# Mutating a nanobody against an XRE family regulator

The target is an XRE family transcriptional regulator from Selenomonadaceae, or possibly one domain of it.

Target sequence: MINVNKLKGKIVENGLSVADVAKAIGIGTASLYRKMNGKDETMYVKDAYAIGQLLHLTTEEMNAIFLPLISQI

Starting nanobody: QVQLQESGGGLVQPGGSLRLSCAASGSLSLVLLMGWYRQTPGNQRELVATIELFGGIEYADSLKGRFTISRENAENTVYLQMNSLKPEDTAIYYCKYVEVDDDNEYITYWGQGTQVTVSS

Computed backbone of the complex, before any changes:
Amino acid sequence: MINVNKLKGKIVENGLSVADVAKAIGIGTASLYRKMNGKDETMYVKDAYAIGQLLHLTTEEMNAIFLPLISQI
Amino acid sequence: QVQLQESGGGLVQPGGSLRLSCAASGSLSLVLLMGWYRQTPGNQRELVATIELFGGIEYADSLKGRFTISRENAENTVYLQMNSLKPEDTAIYYCKYVEVDDDNEYITYWGQGTQVTVSS
């Protein structure tokens, strides 16, 4: 499970909403919420890195937010 | 089919420098990790350096300060600058890429290897 509170914090720090992030990575807002909350949709590693690129996340921040998903590399 | 090819190897005198590069033929999705490993006869491949997509870098402790890894994401290319070369750096150097595909599966690719020889 990803750290949703840290992710939302980074979205706000960038002056964005969840809807802005969803639009930027090419998915629906509801879909992004379901991926973030682990409900009925998988957060893919490509989604996590697309979000990280958008939000200018460091490797440390990626690990802190997405660790269960990206720990396999 | 994706193939990795190293270049920049060769013969060099102690104290010299070489720059290795590795490029992929074919299409890759998202390359999360690129790296360099080396191998001498009769031994396992050993880590030299890795670099993650967002810049996280690891070096083998014994090589600290002499080698520098970098990557160019637009071209899926990884480099290894090797300075202050010593005879013990003589090995076959392999590049390694770790890709994630559209099904969330990790795929590892190894290059064919390039010989680096540091003559005493």
């Amino acid at each position: 499970m990803i750290n949703v509170n840290k992710l939302k914090g980074k979205i706000v720090e960038n002056g964005l909403s969840v809807a802005d992030v969803a639009k930027a990575i090419g998915i629906g807002t509801a879909s992004l919420y379901r991926k973030m909350n682990g409900k009925d949709e998988t957060m893919y590693v490509k989604d996590a890195y697309a979000i990280g690129q958008l939000l200018h996340l460091t490797t440390e921040e990626m690990n802190a937010i997405f660790l269960p998903l990206i720990s396999q590399i | 089919q994706v193939q990795l090819q190293e270049s920049g190897g060769g013969l060099v005198q102690p104290g010299g420098s070489l720059r290795l590069s590795c490029a992929a033929s074919g299409s890759l999705s998202l390359v999360l990790l690129m790296g360099w490993y080396r191998q001498t006869p009769g031994n396992q491949r050993e880590l030299v350096a890795t670099i993650e997509l967002f810049g996280g870098i690891e070096y083998a402790d014994s090589l600290k300060g002499r080698f520098t890894i970098s990557r160019e994401n637009a071209e899926n290319t990884v480099y290894l600058q090797m300075n202050s070369l010593k005879p013990e750096d003589t090995a076959i150097y392999y590049c390694k890429y770790v890709e994630v595909d559209d099904d969330n599966e990790y795929i590892t690719y190894w290059g064919q290897g390039t010989q680096v020889t540091v003559s005493s």

The starting design, a 120-residue VHH, has no well-defined position on the target. All structures and outcomes here are computed predictions, untested by experiment. Residues are numbered sequentially along each chain, without an antibody numbering scheme. Each variant is built from and compared with the reference, the best design so far.

## S29N/Y106G

The nanobody's Ser29 lies in CDR1 and Tyr106 in CDR3, and neither has an assignable partner. In summary, S29N/Y106G is a predicted setback. The variant also lacks a reliable placement, so contacts cannot explain the result.

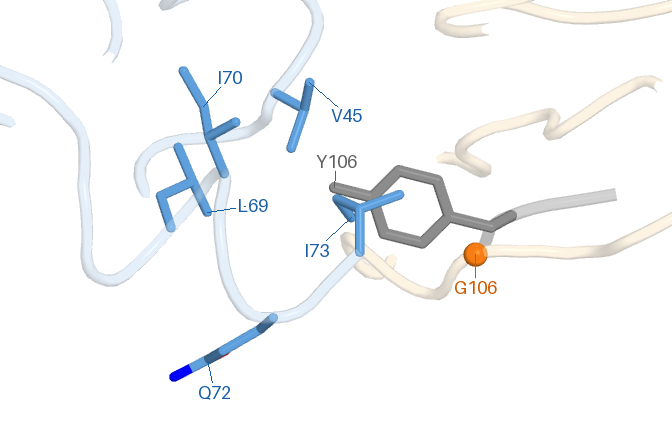
Y106G near target Val45, Leu69 and Ile73, with the old side chain gray, the new one orange and target residues blue. These views use one predicted model apiece and draw its polar contacts as dashes; the text goes by what most predictions agree on, which may be fewer bonds.

## S29G/D102I

These mutations remove the hydroxyl of Ser29 and make CDR3's acidic Asp102 hydrophobic, with no known contacts at either site. The nanobody bearing them underperforms the reference in the model. Its position remains uncertain, leaving the cause open.

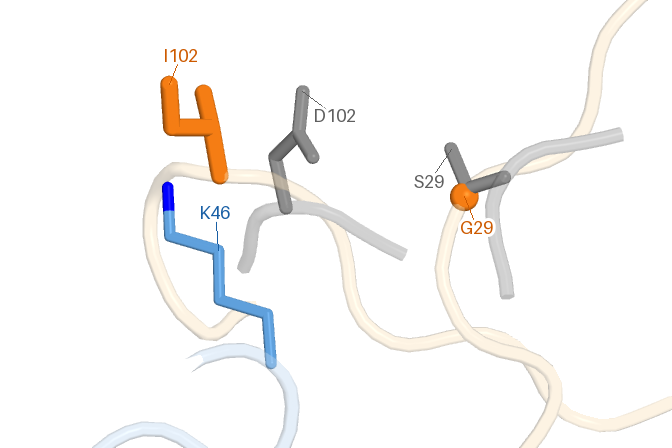
D102I and S29G, shown with target Lys46.

## L30G/L32I

Leu30 and Leu32 are CDR1 residues without established partners. L30G/L32I is expected to lower affinity for the target. No dependable pose emerges, although glycine removes a hydrophobic side chain and may loosen the loop.

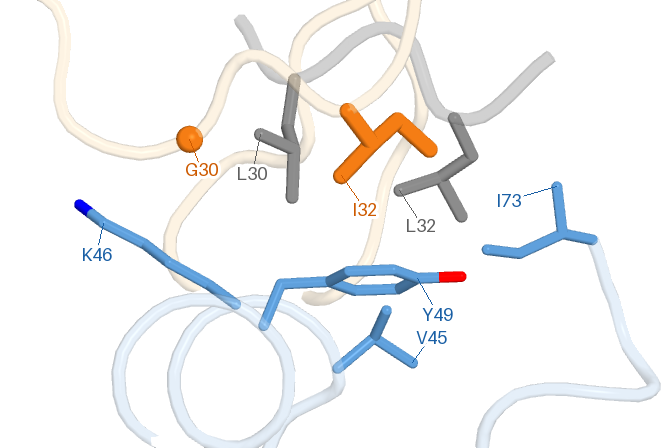
L32I and L30G, shown with target Val45, Lys46, Tyr49 and Ile73.

## F54D

Phe54 is an aromatic CDR2 residue whose contacts are likewise unknown. The prediction for F54D is a setback. The nanobody is still unplaced, but this single mutation suggests that a small, charged side chain suits the position less than a ring.

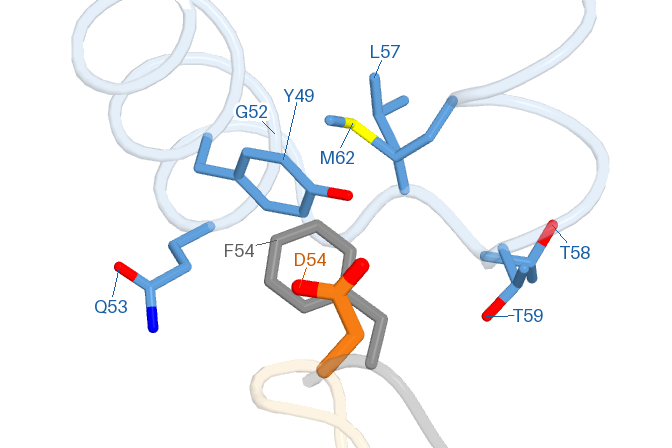
F54D, shown with target Tyr49, Thr59 and Met62.

## F54W

The same phenylalanine now becomes a larger aromatic residue. The nanobody bearing F54W is predicted to outperform the reference. It takes up a defined pose, with Trp54 against target Ala48, Met62 and Phe66. The broad indole probably covers this hydrophobic patch more fully than a phenyl ring can. This variant becomes the reference.

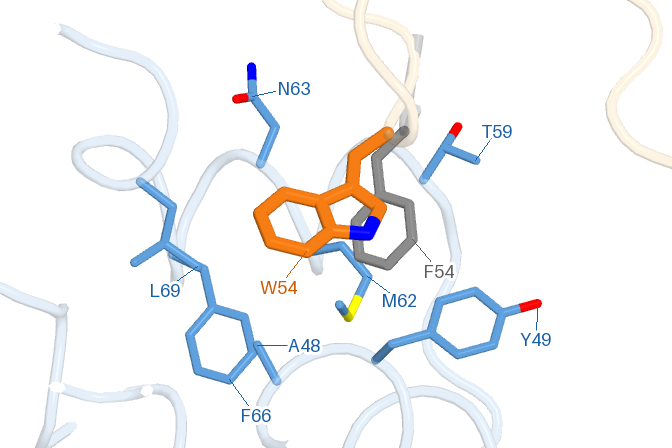
F54W near target Ala48, Met62 and Phe66, with the old binder laid onto the new pose.

## S29D/E52I

Ser29 has no lasting contact with the target, while CDR2's Glu52 rests against target Ile70. S29D/E52I is expected to raise affinity greatly.

Ile52 keeps the Ile70 contact, and Asp29 remains unengaged. Trp54 gains a hydrogen bond to target Asn63, and Asp102 trades packing on target Lys46 for a salt bridge. Leu30 leaves target Tyr49, and Trp54 leaves target Ala48. Replacing a carboxylate beside a hydrophobic residue is the likeliest benefit, though neither mutation is tested alone. Both are carried forward.

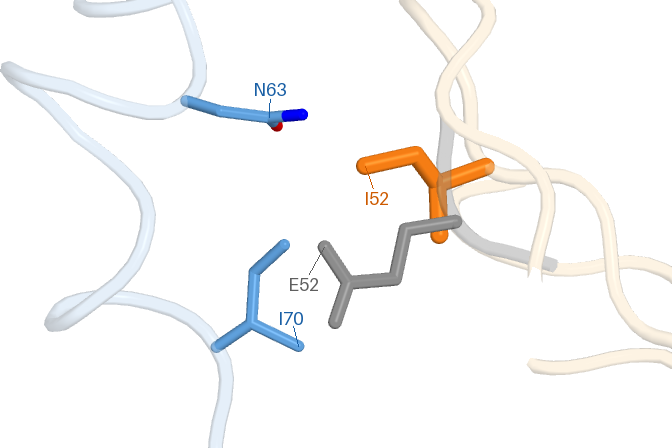
E52I, shown with target Asn63 and Ile70.

## L33V/D102N

Leu33 in CDR1 lies against target Ile73, and Asp102 holds target Lys46 through a salt bridge and a backbone hydrogen bond. Overall, L33V/D102N is a neutral change in the model.

Val33 still reaches Ile73, whereas Asn102 only grazes target Tyr44 and Lys46. Trp54 shifts its packing from target Phe66 to Thr59. The salt bridge appears dispensable, unless another change offsets its loss. The reference stays.

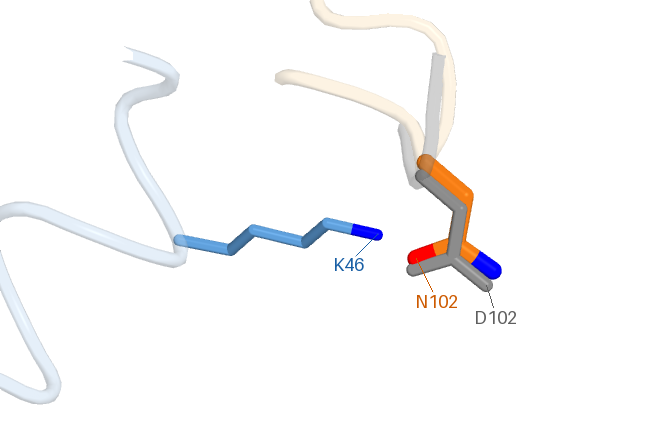
D102N, shown with target Lys46.

## L33A/G56D

Leu33 again starts against target Ile73, while Gly56 in CDR2 just brushes target Thr59 and Asn63. The nanobody bearing L33A/G56D is predicted to underperform the reference.

Ala33 scarcely reaches Ile73, and Asp56 only skims Asn63. Trp54 loses its hydrogen bonds to Thr59 and Asn63, and Asp102 loses its backbone bond to target Lys46. A new salt bridge from Asp29 to Lys46 and packing of Leu30 on target Tyr49 do not compensate. Alanine may be too short, or aspartate may disturb the loop carrying Trp54. Neither is kept.

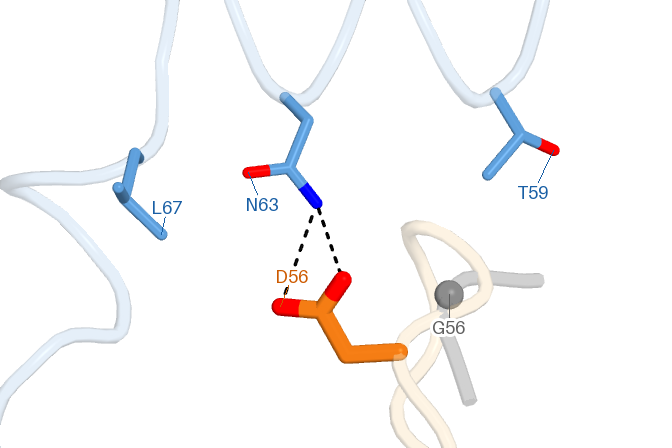
G56D, shown with target Thr59, Asn63 and Leu67.

## D102W/N104A

In CDR3, Asp102 pairs with target Lys46, while Asn104 lies on target Tyr44 and hydrogen bonds to the backbone of target Val45. D102W/N104A is expected to lower affinity sharply.

Trp102 finds no steady partner, and Ala104 retains only the Tyr44 contact. Trp54 again moves from target Phe66 to Thr59. Since losing the salt bridge was tolerated earlier, the missing Asn104 amide or the unused bulk of Trp102 is the more plausible cause.

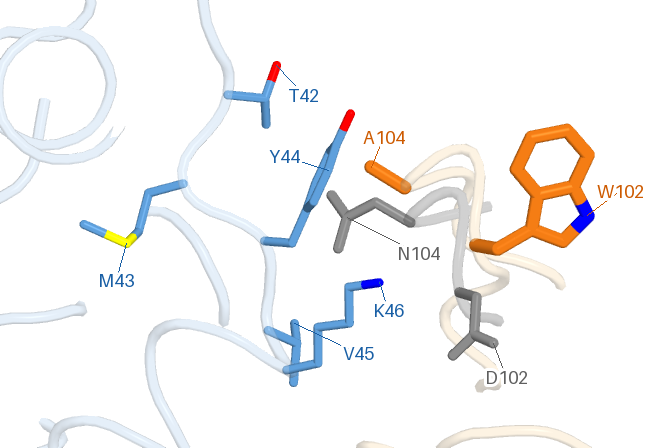
N104A and D102W, shown with target Tyr44, Val45 and Lys46.

## L53T/D102S

Leu53 in CDR2 sits against target Tyr49, and Asp102 has its salt bridge and backbone bond to target Lys46. In summary, L53T/D102S is a large predicted setback.

Thr53 hardly meets Tyr49. Ser102 keeps the backbone bond without the charge pairing, and Leu30 loses its hold on Lys46. A short, polar threonine probably covers the tyrosine ring poorly, although the paired mutations prevent a firm assignment.

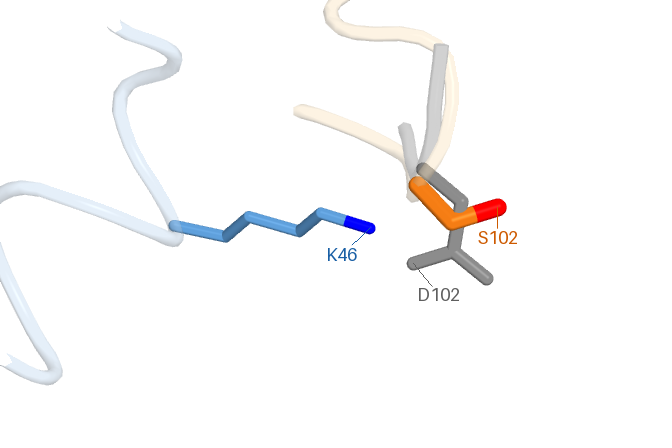
D102S, shown with target Lys46.

## W54F/Y106K

Trp54 nestles against target Met62, Phe66 and Ile70, bonding to Asn63 and, through its own backbone, to Thr59. Tyr106 covers target Val45 and hydrogen bonds to the backbone of target Leu69. The nanobody bearing W54F/Y106K falls far below the reference in the prediction.

Phe54 touches target Tyr49, Met62 and Ile70 and keeps the Thr59 bond, but its ring has no donor for Asn63. Lys106 contacts only target Ile73. Leu32 comes off Ile70 and Asp102 loses its backbone bond to target Lys46, though Asp29 forms a salt bridge there. Both original rings combine packing with hydrogen bonding, so either loss could be costly.

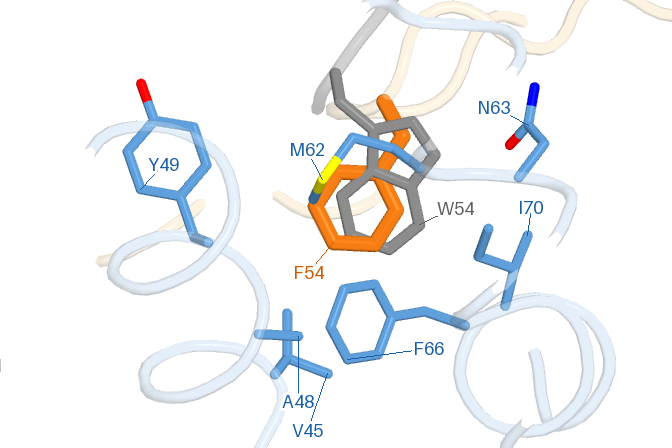
W54F, shown with target Tyr49, Met62, Asn63, Phe66 and Ile70.

## L30V/D102S

Leu30 and Asp102 both engage target Lys46, the first by packing and the second through its polar bonds. L30V/D102S is expected to raise affinity.

Val30 only grazes target Val45, Ser102 lightly touches target Tyr44 and Lys46, and Trp54 gains packing on target Thr59. These mostly thinner contacts do not readily explain the gain. Serine is evidently acceptable at 102 here, which points toward L53T as the earlier problem. This variant becomes the reference.

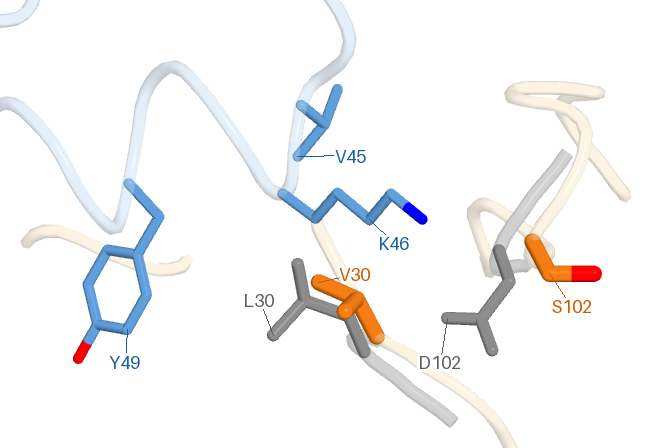
D102S and L30V, shown with target Val45, Lys46 and Tyr49.

## W54I/Y106R

Trp54 now lies against target Tyr49, Thr59, Met62 and Ile70, with its hydrogen bonds intact. Tyr106 touches target Ile73 and bonds to the target backbone at Leu69. The prediction for W54I/Y106R is a severe setback.

The nanobody no longer settles into a reliable pose. Isoleucine lacks the indole's breadth and donor, and flexible, charged arginine probably fits poorly among hydrophobic partners. Their separate effects are unknown.

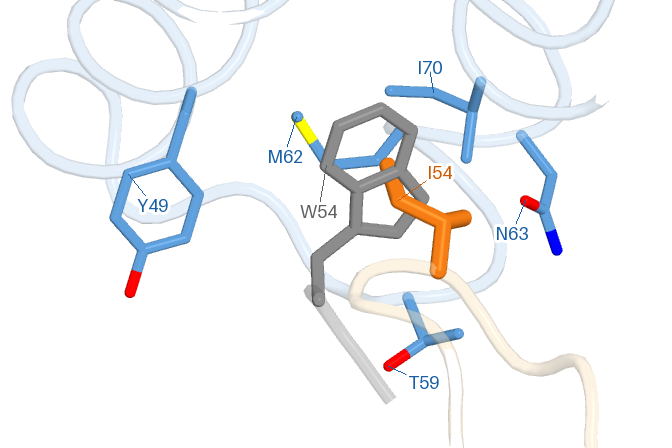
W54I, shown with target Tyr49, Thr59, Met62, Asn63 and Ile70.

## V30L/E58R

Val30 makes only glancing contact with target Val45, and Glu58 in CDR2 has no consistent partner. The nanobody bearing V30L/E58R is predicted to outperform the reference.

The restored Leu30 reaches target Val45 and Lys46, and Tyr106 regains Val45. Arg58 makes no steady contact. Leucine's extra length may improve packing, but the earlier gain with valine argues against a strict preference, and the charge reversal could contribute indirectly. Both mutations are carried forward.

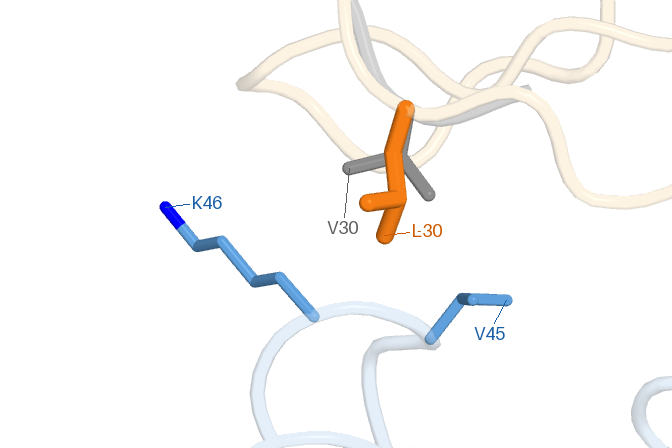
V30L, shown with target Val45 and Lys46.

## Y106L

Tyr106 spans target Val45 and Ile73 while hydrogen bonding to the backbone of target Leu69. Y106L is expected to reduce affinity greatly.

Leu106 merely brushes target Gln72 and Ile73, the hydrogen bond disappears, and Leu30 loses Val45. This isolated mutation suggests that hydrophobicity alone is insufficient: the site seems to need tyrosine's reach, ring or hydroxyl. That fits the poorer variants containing glycine, lysine or arginine here.

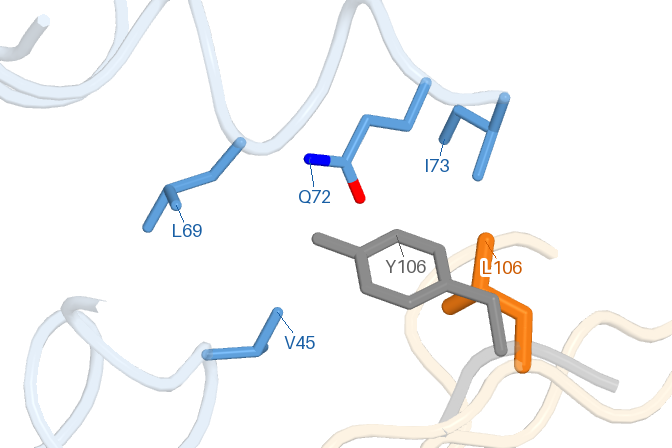
Y106L, shown with target Val45, Leu69, Gln72 and Ile73.

## I52Q/W54F

Ile52 rests on target Ile70, while Trp54 retains its broad packing and its bonds to target Thr59 and Asn63. In summary, I52Q/W54F is a major predicted setback.

The model can no longer place the nanobody with confidence. Glutamine returns a polar group to the Ile70 site and phenylalanine removes the indole, so the pair probably undoes much of CDR2's fit. The reference is unchanged.

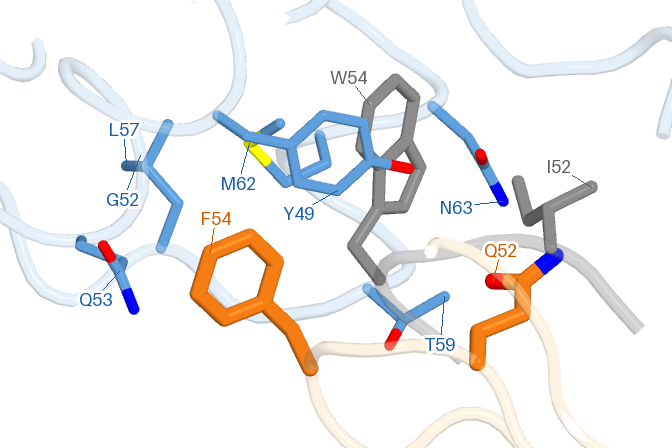
W54F and I52Q, shown with target Tyr49, Thr59, Met62 and Asn63.

## The resulting design

The best design is the V30L/E58R variant, which differs from the start by S29D/E52I/F54W/E58R/D102S. It has a confidently modelled interface and is predicted to be far better than the starting nanobody.

Final nanobody: QVQLQESGGGLVQPGGSLRLSCAASGSLDLVLLMGWYRQTPGNQRELVATIILWGGIRYADSLKGRFTISRENAENTVYLQMNSLKPEDTAIYYCKYVEVDSDNEYITYWGQGTQVTVSS

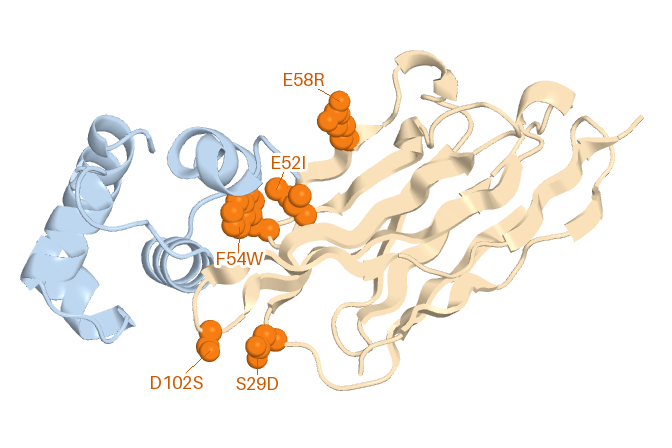
The final complex, with the target pale blue, the nanobody pale orange and side chains that differ from the start as orange spheres.

## What this target wants from a binder

The predictions favor hydrophobic coverage of the target's helical surface, anchored by aromatic residues that also hydrogen bond. The clearest preferences, each backed by a single mutation, are nanobody Trp54 and Tyr106. Trp54 covers target Tyr49, Thr59, Met62 and Ile70 and bonds to Thr59 and Asn63. Tyr106 joins target Val45 and Ile73 and bonds to the Leu69 backbone.

Around these anchors, paired mutations suggest aliphatic side chains: Ile52 on target Ile70, Leu53 on Tyr49, leucine or valine at 33 on Ile73, and leucine or valine at 30 near Val45. Nanobody Leu32, Val98 and Val100 complete the packing on the target's Val45, Ile70 and Ile73 patch. Asn104 supplies an amide for the target backbone at Val45, beside loop residue Tyr44.

The predictions disfavor replacing either aromatic anchor and, less certainly, polar residues at 52 or 53, alanine at 33 or 104, aspartate at 56, and bulky hydrophobic residues at 102. A salt bridge to target Lys46 appears optional and is no substitute for close packing and the anchors' hydrogen bonds.